User: The target is a ferredoxin from Pseudomonadota, and the binder is a nanobody, each numbered sequentially.

Target sequence: MAFIVGKECNGCKYTVCVDVCPVDAFHEAEKFLVINPDTCISCSVCAPECPVDAIYDEFDLPIKQISYLEINRNFSSLYPVISASKATMVFRK

Starting nanobody: DVQLVESGGGLVQPGGSLRLSCAASGDTSGINDMGWYRQAPGKQRELVATIYNSGSTYYADSVKGRFTISRDNAKNTVYLQMNSLRPEDTAVYYCNALVLTRGGFLEDYWGQGTLVTVSS

Here is the predicted structure of the unmutated complex.
Amino acid sequence: MAFIVGKECNGCKYTVCVDVCPVDAFHEAEKFLVINPDTCISCSVCAPECPVDAIYDEFDLPIKQISYLEINRNFSSLYPVISASKATMVFRK
Amino acid sequence: DVQLVESGGGLVQPGGSLRLSCAASGDTSGINDMGWYRQAPGKQRELVATIYNSGSTYYADSVKGRFTISRDNAKNTVYLQMNSLRPEDTAVYYCNALVLTRGGFLEDYWGQGTLVTVSS
């Protein structure tokens, strides 16, 4: 079981949740964050820290966001680990 | 942009089969996954099946064992083989793609839909 970053993070990098992850499971894409589900220990402490409520237990992930299971896994292999919070960035399309 | 065009819908008797196709065109390099949703009149749109770039698949419980999603990467086309069709499968079927755009956003793209009617 792992936590997953959903679509609500898309276009916003509120990185405060990164600081509370004990295993540095977060990875930083250009316009969003992902959690490496293979690194995640399911401690749940990151979810309440997300200001846009984008972090889900994988079993609570909305059905319309089921693709985000694979997105979090695949993009973790593509993008670097982020281990400390940064200034918040909000992007517009 | 990505454009999705569905085909293959129609009228079929219960127990019958149909194969839906969805061809993707445009800026397809960022496609992360493609799949099928359906919406019956008066109901919410529901996920039917998804195929990922890895080849992994997902199926809704209501279609497991009867529907098969597949992909032809050379044609940028996904297929939904629907067997043992039931009247409750009647719906408009929509192709969906989740795409990492050149701007770095994840975006959903949708086709116009193709009607499947399962009826005597």

All structures and binding effects here are computed, not measured. What does D33R+S54R do?

Model: This mutant is predicted to bind worse. In the starting design, CDR1's Asp33 hydrogen-bonds to target Ser67, and CDR2's Ser54 grazes target Glu70. The mutant has no reliable pose, so any crowding of this helix by the long arginines is conjecture. The starting sequence remains the working design.

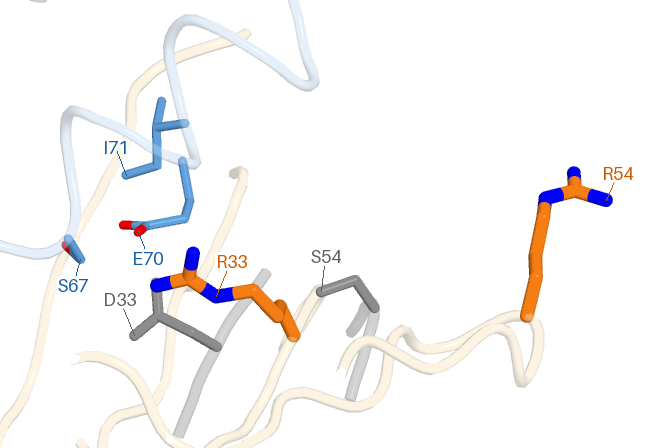
D33R+S54R near target Ser67, Glu70 and Ile71, with old side chains gray, new ones orange and target residues blue. Dashes in these pictures mark polar contacts in a single prediction; the text goes by what most predictions agree on, which may be fewer bonds.

User: What about L100Y+E107D, in CDR3?

Model: Predicted affinity is higher, and both changes enter the working design. Tyr100 keeps leucine's contacts with target Phe32 and Phe75 and adds a hydrogen bond to target Tyr79. The shorter Asp107 trades a salt bridge with target Lys93 for one with Arg92, and hydrogen-bonds to Asn10. Either change could supply the gain.

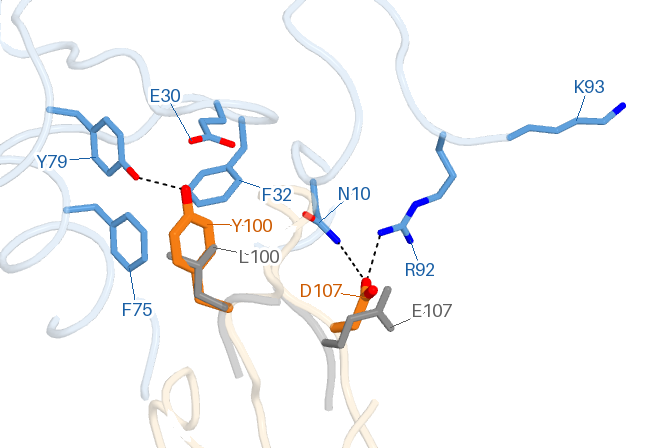
L100Y+E107D with target Asn10, Phe32, Phe75, Tyr79, Arg92 and Lys93.

User: And G104M+F105L, in the same loop?

Model: The calculation strongly disfavors it. Binder Gly104 skims target Glu30, Lys31 and Phe32, while Phe105 lies against target Asn10, Gly11, Lys31, Phe91 and Arg92. Methionine may crowd the loop, or leucine may cover too little, but the pose is too uncertain to tell.

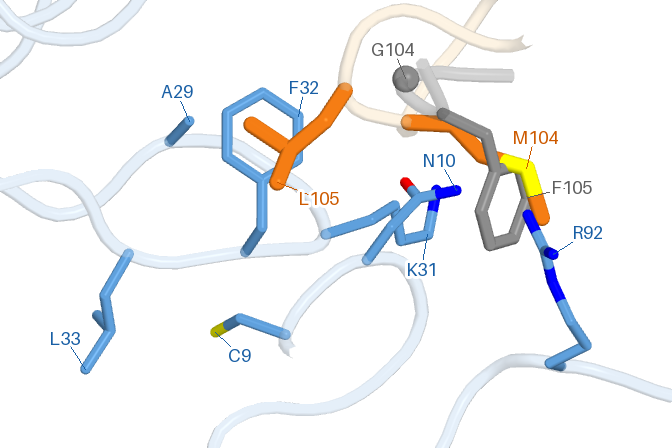
G104M+F105L laid onto the earlier pose, near target Asn10, Lys31, Phe32 and Arg92.

User: How does Y58Q fare?

Model: It is predicted to bind worse. CDR2's Tyr58 rests against target Ile66, which glutamine hardly reaches. The ring probably covers this hydrophobic side chain better than a flexible amide does.

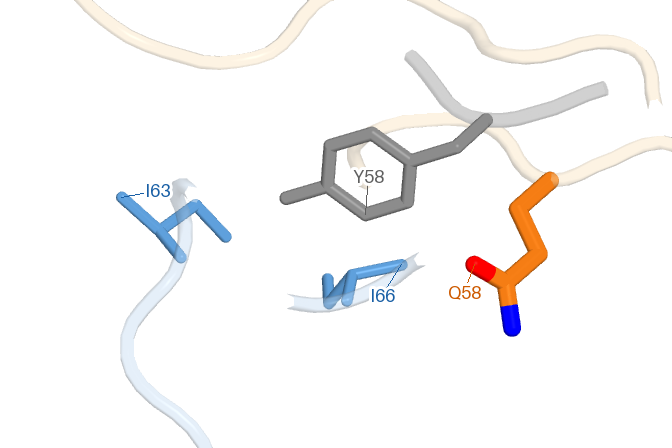
Y58Q beside target Ile63 and Ile66.

User: What happens with G103D, in CDR3?

Model: The calculation favors it, so Asp103 joins the working design. Like glycine, it hydrogen-bonds to target Lys31 through its backbone. Elsewhere, binder Tyr52 shifts from target Ser67 toward Ile66 and the Ile63 backbone, while binder Tyr58 and Leu98 lose contacts. An acid near lysine may help, but no salt bridge appears, and the contacts leave the gain unexplained.

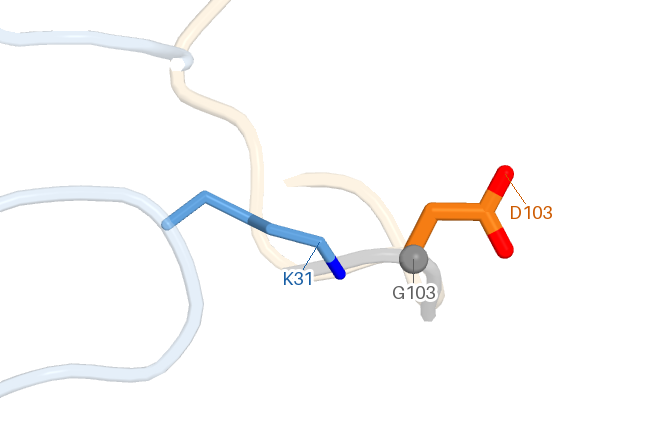
G103D beside target Lys31.

User: What about G30S+Y52L?

Model: Predicted affinity is about the same, so neither is kept. CDR1 position 30 makes no lasting contact either way. In CDR2, Leu52 gives up tyrosine's hydrogen bond to the target's Ile63 backbone and settles against Ser67 and Glu70. Binder Ser54 gains a hydrogen bond to target Glu70, while binder Asp107 loses its bond to Asn10. These exchanges may cancel.

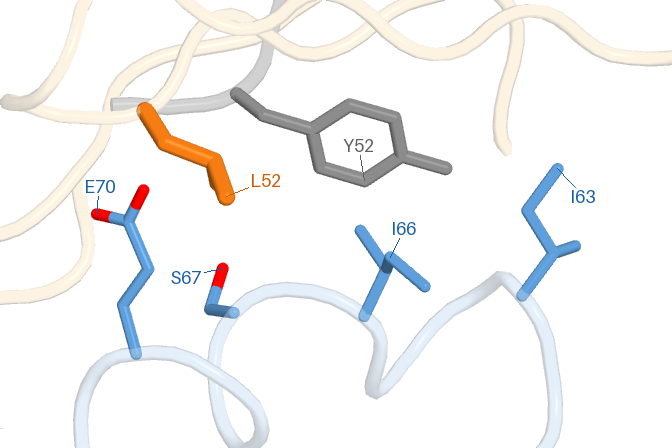
Y52L with target Ile63, Ile66, Ser67 and Glu70.

User: And D33S?

Model: This mutant is predicted to bind far worse. It removes the aspartate that hydrogen-bonds to target Ser67. Serine could in principle bond there too, but no dependable pose emerges, leaving the cause unclear.

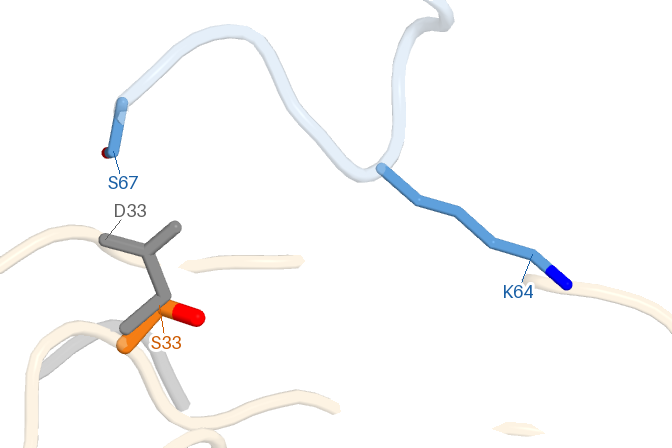
D33S laid onto the earlier pose, near target Lys64 and Ser67.

User: What does Y52L+G104E do?

Model: Predicted affinity is lower. Binder Leu52 again meets target Ser67 and Glu70, while Glu104 presses against target Glu30, which glycine only brushed. Since the other Leu52 mutant is neutral, repulsion between the two acids is the likelier cause.

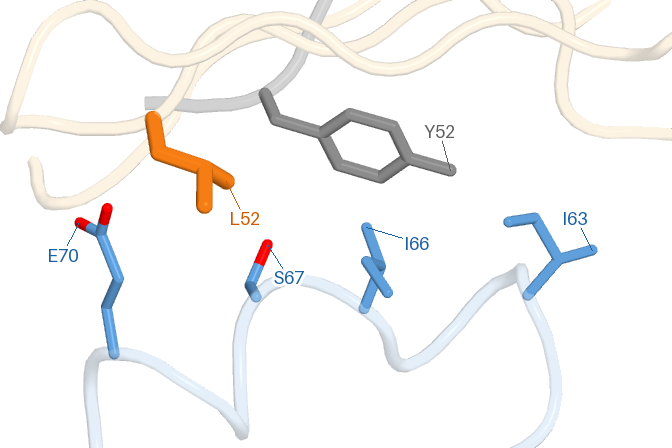
Y52L with target Ile63, Ile66, Ser67 and Glu70.

User: How about D33S+Y52L?

Model: It is predicted to bind better and becomes the working design. Binder Ser33 keeps the hydrogen bond to target Ser67, and Leu52 lies against Ser67 and Glu70. Binder Asn32 and Leu47 gain contacts with target Ile71 and Ile63, and Ser54's backbone bonds to Glu70, though Asp107 loses its bond to Asn10. Since D33S alone is strongly disfavored, the changes seem interdependent: leucine may let the helix sit where serine can reach it.

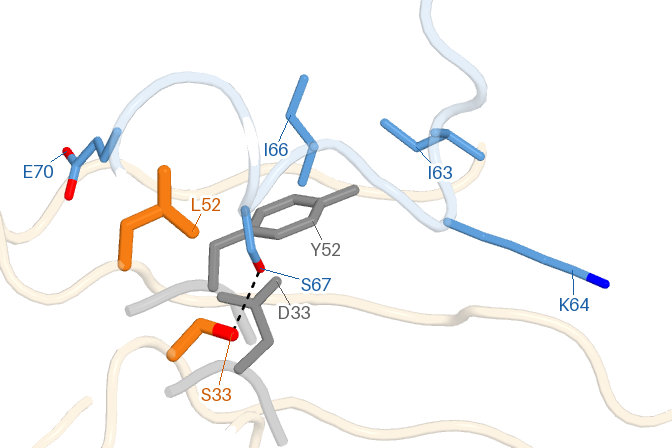
D33S+Y52L with target Ile63, Ile66, Ser67 and Glu70.

User: What is the result for S54T+F105E?

Model: Predicted affinity falls sharply. Binder Thr54 still hydrogen-bonds to target Glu70, though no longer through its backbone. Glu105 forms a salt bridge with target Lys31 but abandons the ring's contacts with Gly11, Phe91 and Arg92. Binder Asp107 also loses its bridge to Arg92. The new charge pair probably cannot repay those losses.

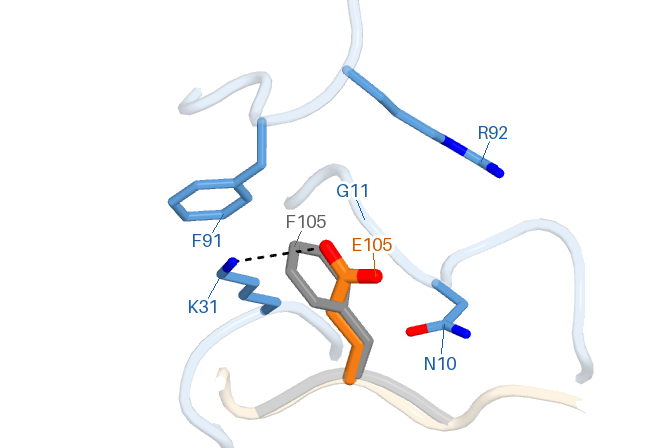
F105E with target Gly11, Lys31, Phe91 and Arg92.

User: And Y58N+Y100W?

Model: The pair is heavily disfavored by the calculation. Binder Asn58 still touches target Ile66. Trp100 contacts target Phe75 and Tyr79 but loses Phe32 and tyrosine's hydrogen bond, and binder Ser33 lets go of Ser67. The larger ring may fit poorly, although the loss of Tyr58 could also contribute.

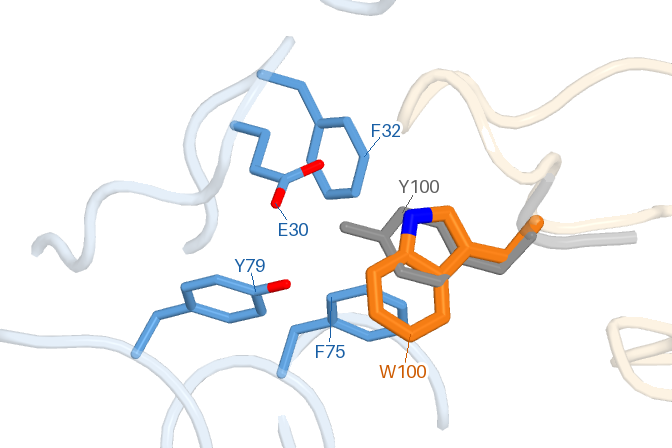
Y100W with target Phe32, Phe75 and Tyr79.

User: What about F105D+D107Y?

Model: It is predicted to bind much worse. Binder Asp105 exchanges the ring's broad coverage for a salt bridge with target Lys31. Tyr107 cannot replace aspartate's bridge to target Arg92 and finds no stable partner. Between them, binder Leu106 loses its backbone bond to target Asn10, suggesting a disturbed loop.

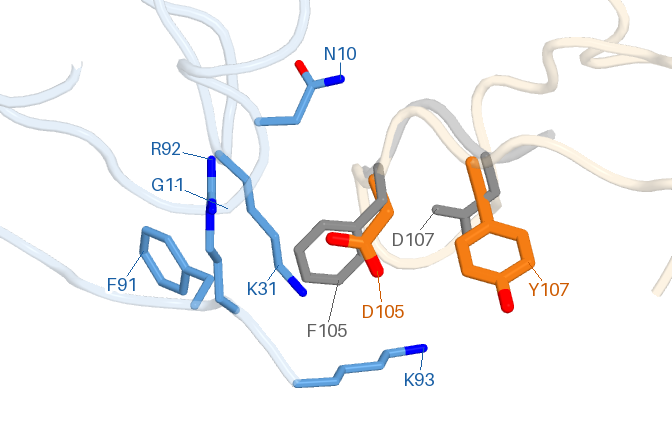
F105D+D107Y with target Asn10, Lys31, Phe91 and Arg92.

User: How does F105T compare?

Model: Predicted affinity is lower. Binder Thr105 touches only target Lys31, and Asp107's bridge to Arg92 disappears. This single change suggests that the phenylalanine both covers the target's loops and helps position its neighbor.

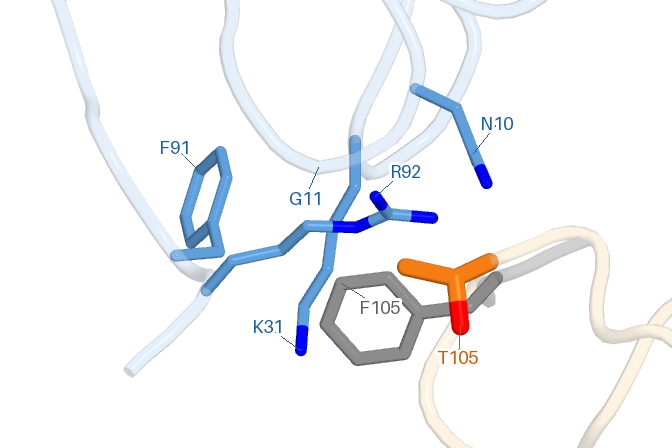
F105T with target Gly11, Lys31, Phe91 and Arg92.

User: What does S33Y+L52S give?

Model: The calculation disfavors it. Binder Tyr33 spreads over target Ser67, Glu70 and Ile71, hydrogen-bonding to Glu70 and the Ser67 backbone. Ser52 also bonds to Glu70, but leucine's packing and binder Ser54's backbone bond are gone. Exposed hydrogen bonds compete with water, so the new ones may not compensate.

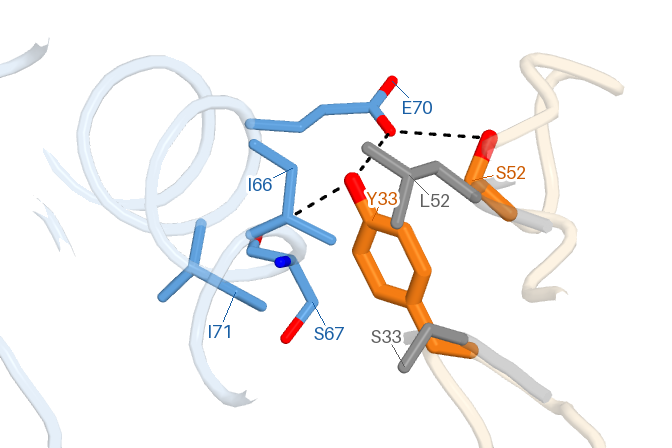
S33Y+L52S with target Ser67, Glu70 and Ile71.

User: And G104V+F105E?

Model: This mutant is predicted to bind far worse. Binder Val104 makes fuller contact than glycine with target Glu30 and Lys31. Glu105 again pairs with Lys31, while the ring's other contacts and Asp107's bridge vanish. Those losses plausibly dominate, though valine's effect is not isolated.

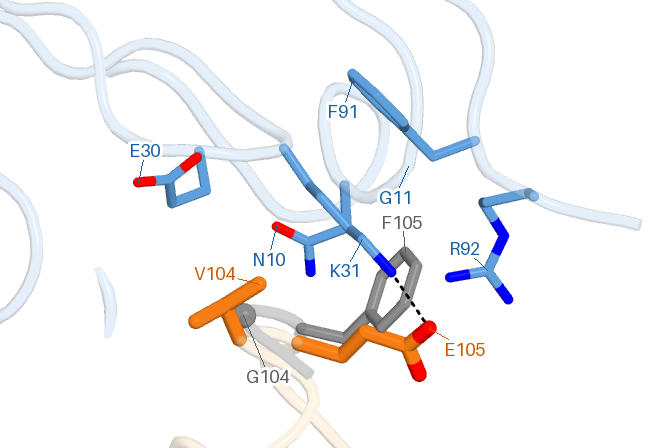
G104V+F105E with target Glu30, Lys31, Phe91 and Arg92.

User: What about Y100F+F105E?

Model: Predicted affinity is much lower. Binder Phe100 stays against target Phe32 and Phe75 but lacks the hydroxyl that bonds to Tyr79. Glu105 repeats its trade of ring contacts for a Lys31 salt bridge, and Asp107 releases Arg92. All the Glu105 mutants fare similarly, so the hydroxyl's own value remains uncertain.

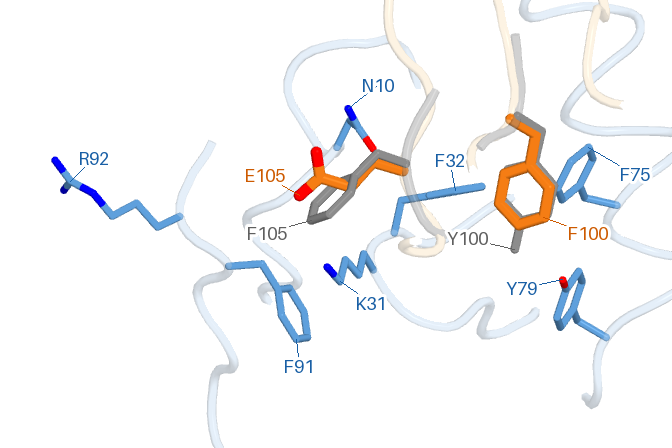
Y100F+F105E with target Lys31, Phe32, Phe75, Tyr79, Phe91 and Arg92.

User: And L106I, in CDR3?

Model: Predicted binding is essentially unchanged, and leucine stays. Both hydrogen-bond through the backbone to target Asn10 and nestle against Phe32, Tyr68 and Ile71. This hydrophobic patch apparently accepts either shape.

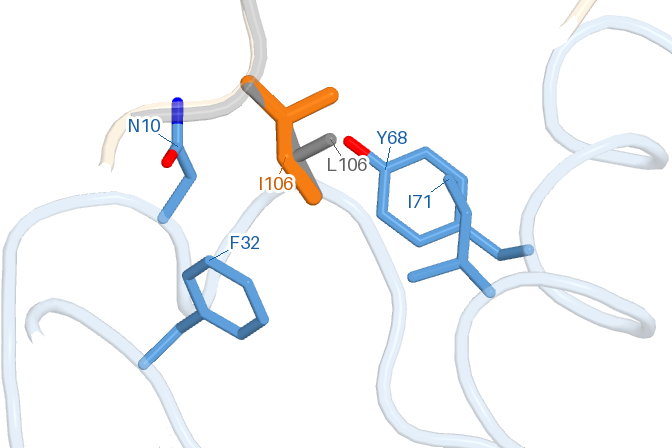
L106I with target Asn10, Phe32, Tyr68 and Ile71.

User: Which design is best overall?

Model: The working design, carrying D33S+Y52L+L100Y+G103D+E107D, is predicted to bind far better than the start, with moderate confidence in its interface.

Final nanobody: DVQLVESGGGLVQPGGSLRLSCAASGDTSGINSMGWYRQAPGKQRELVATILNSGSTYYADSVKGRFTISRDNAKNTVYLQMNSLRPEDTAVYYCNALVYTRDGFLDDYWGQGTLVTVSS

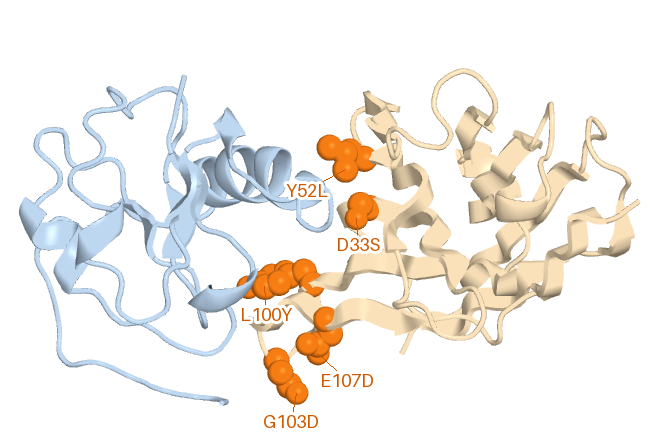
The final complex, with the target pale blue, the binder pale orange and side chains that differ from the start as orange spheres.

User: What does this target want from a binder?

Model: The predictions favor hydrophobic coverage by CDR3: phenylalanine at 105 against target Gly11, Lys31, Phe91 and Arg92, leucine or isoleucine at 106 against Phe32, Tyr68 and Ile71, and tyrosine at 100 reaching Phe32, Phe75 and Tyr79. Aspartates accompany these, at binder 103 beside target Lys31 and at 107 and 108 bridging Arg92 and Lys7.

Along the target's helix, they favor binder Ser33 together with Leu52 at Ser67 and Glu70, with Ser54 bonding to Glu70 and Tyr58 covering Ile66.

They disfavor mutants that replace Phe105, even when a salt bridge results, put an acid at 104 beside target Glu30, place a polar amide at 58, or combine Ser33 with Tyr52.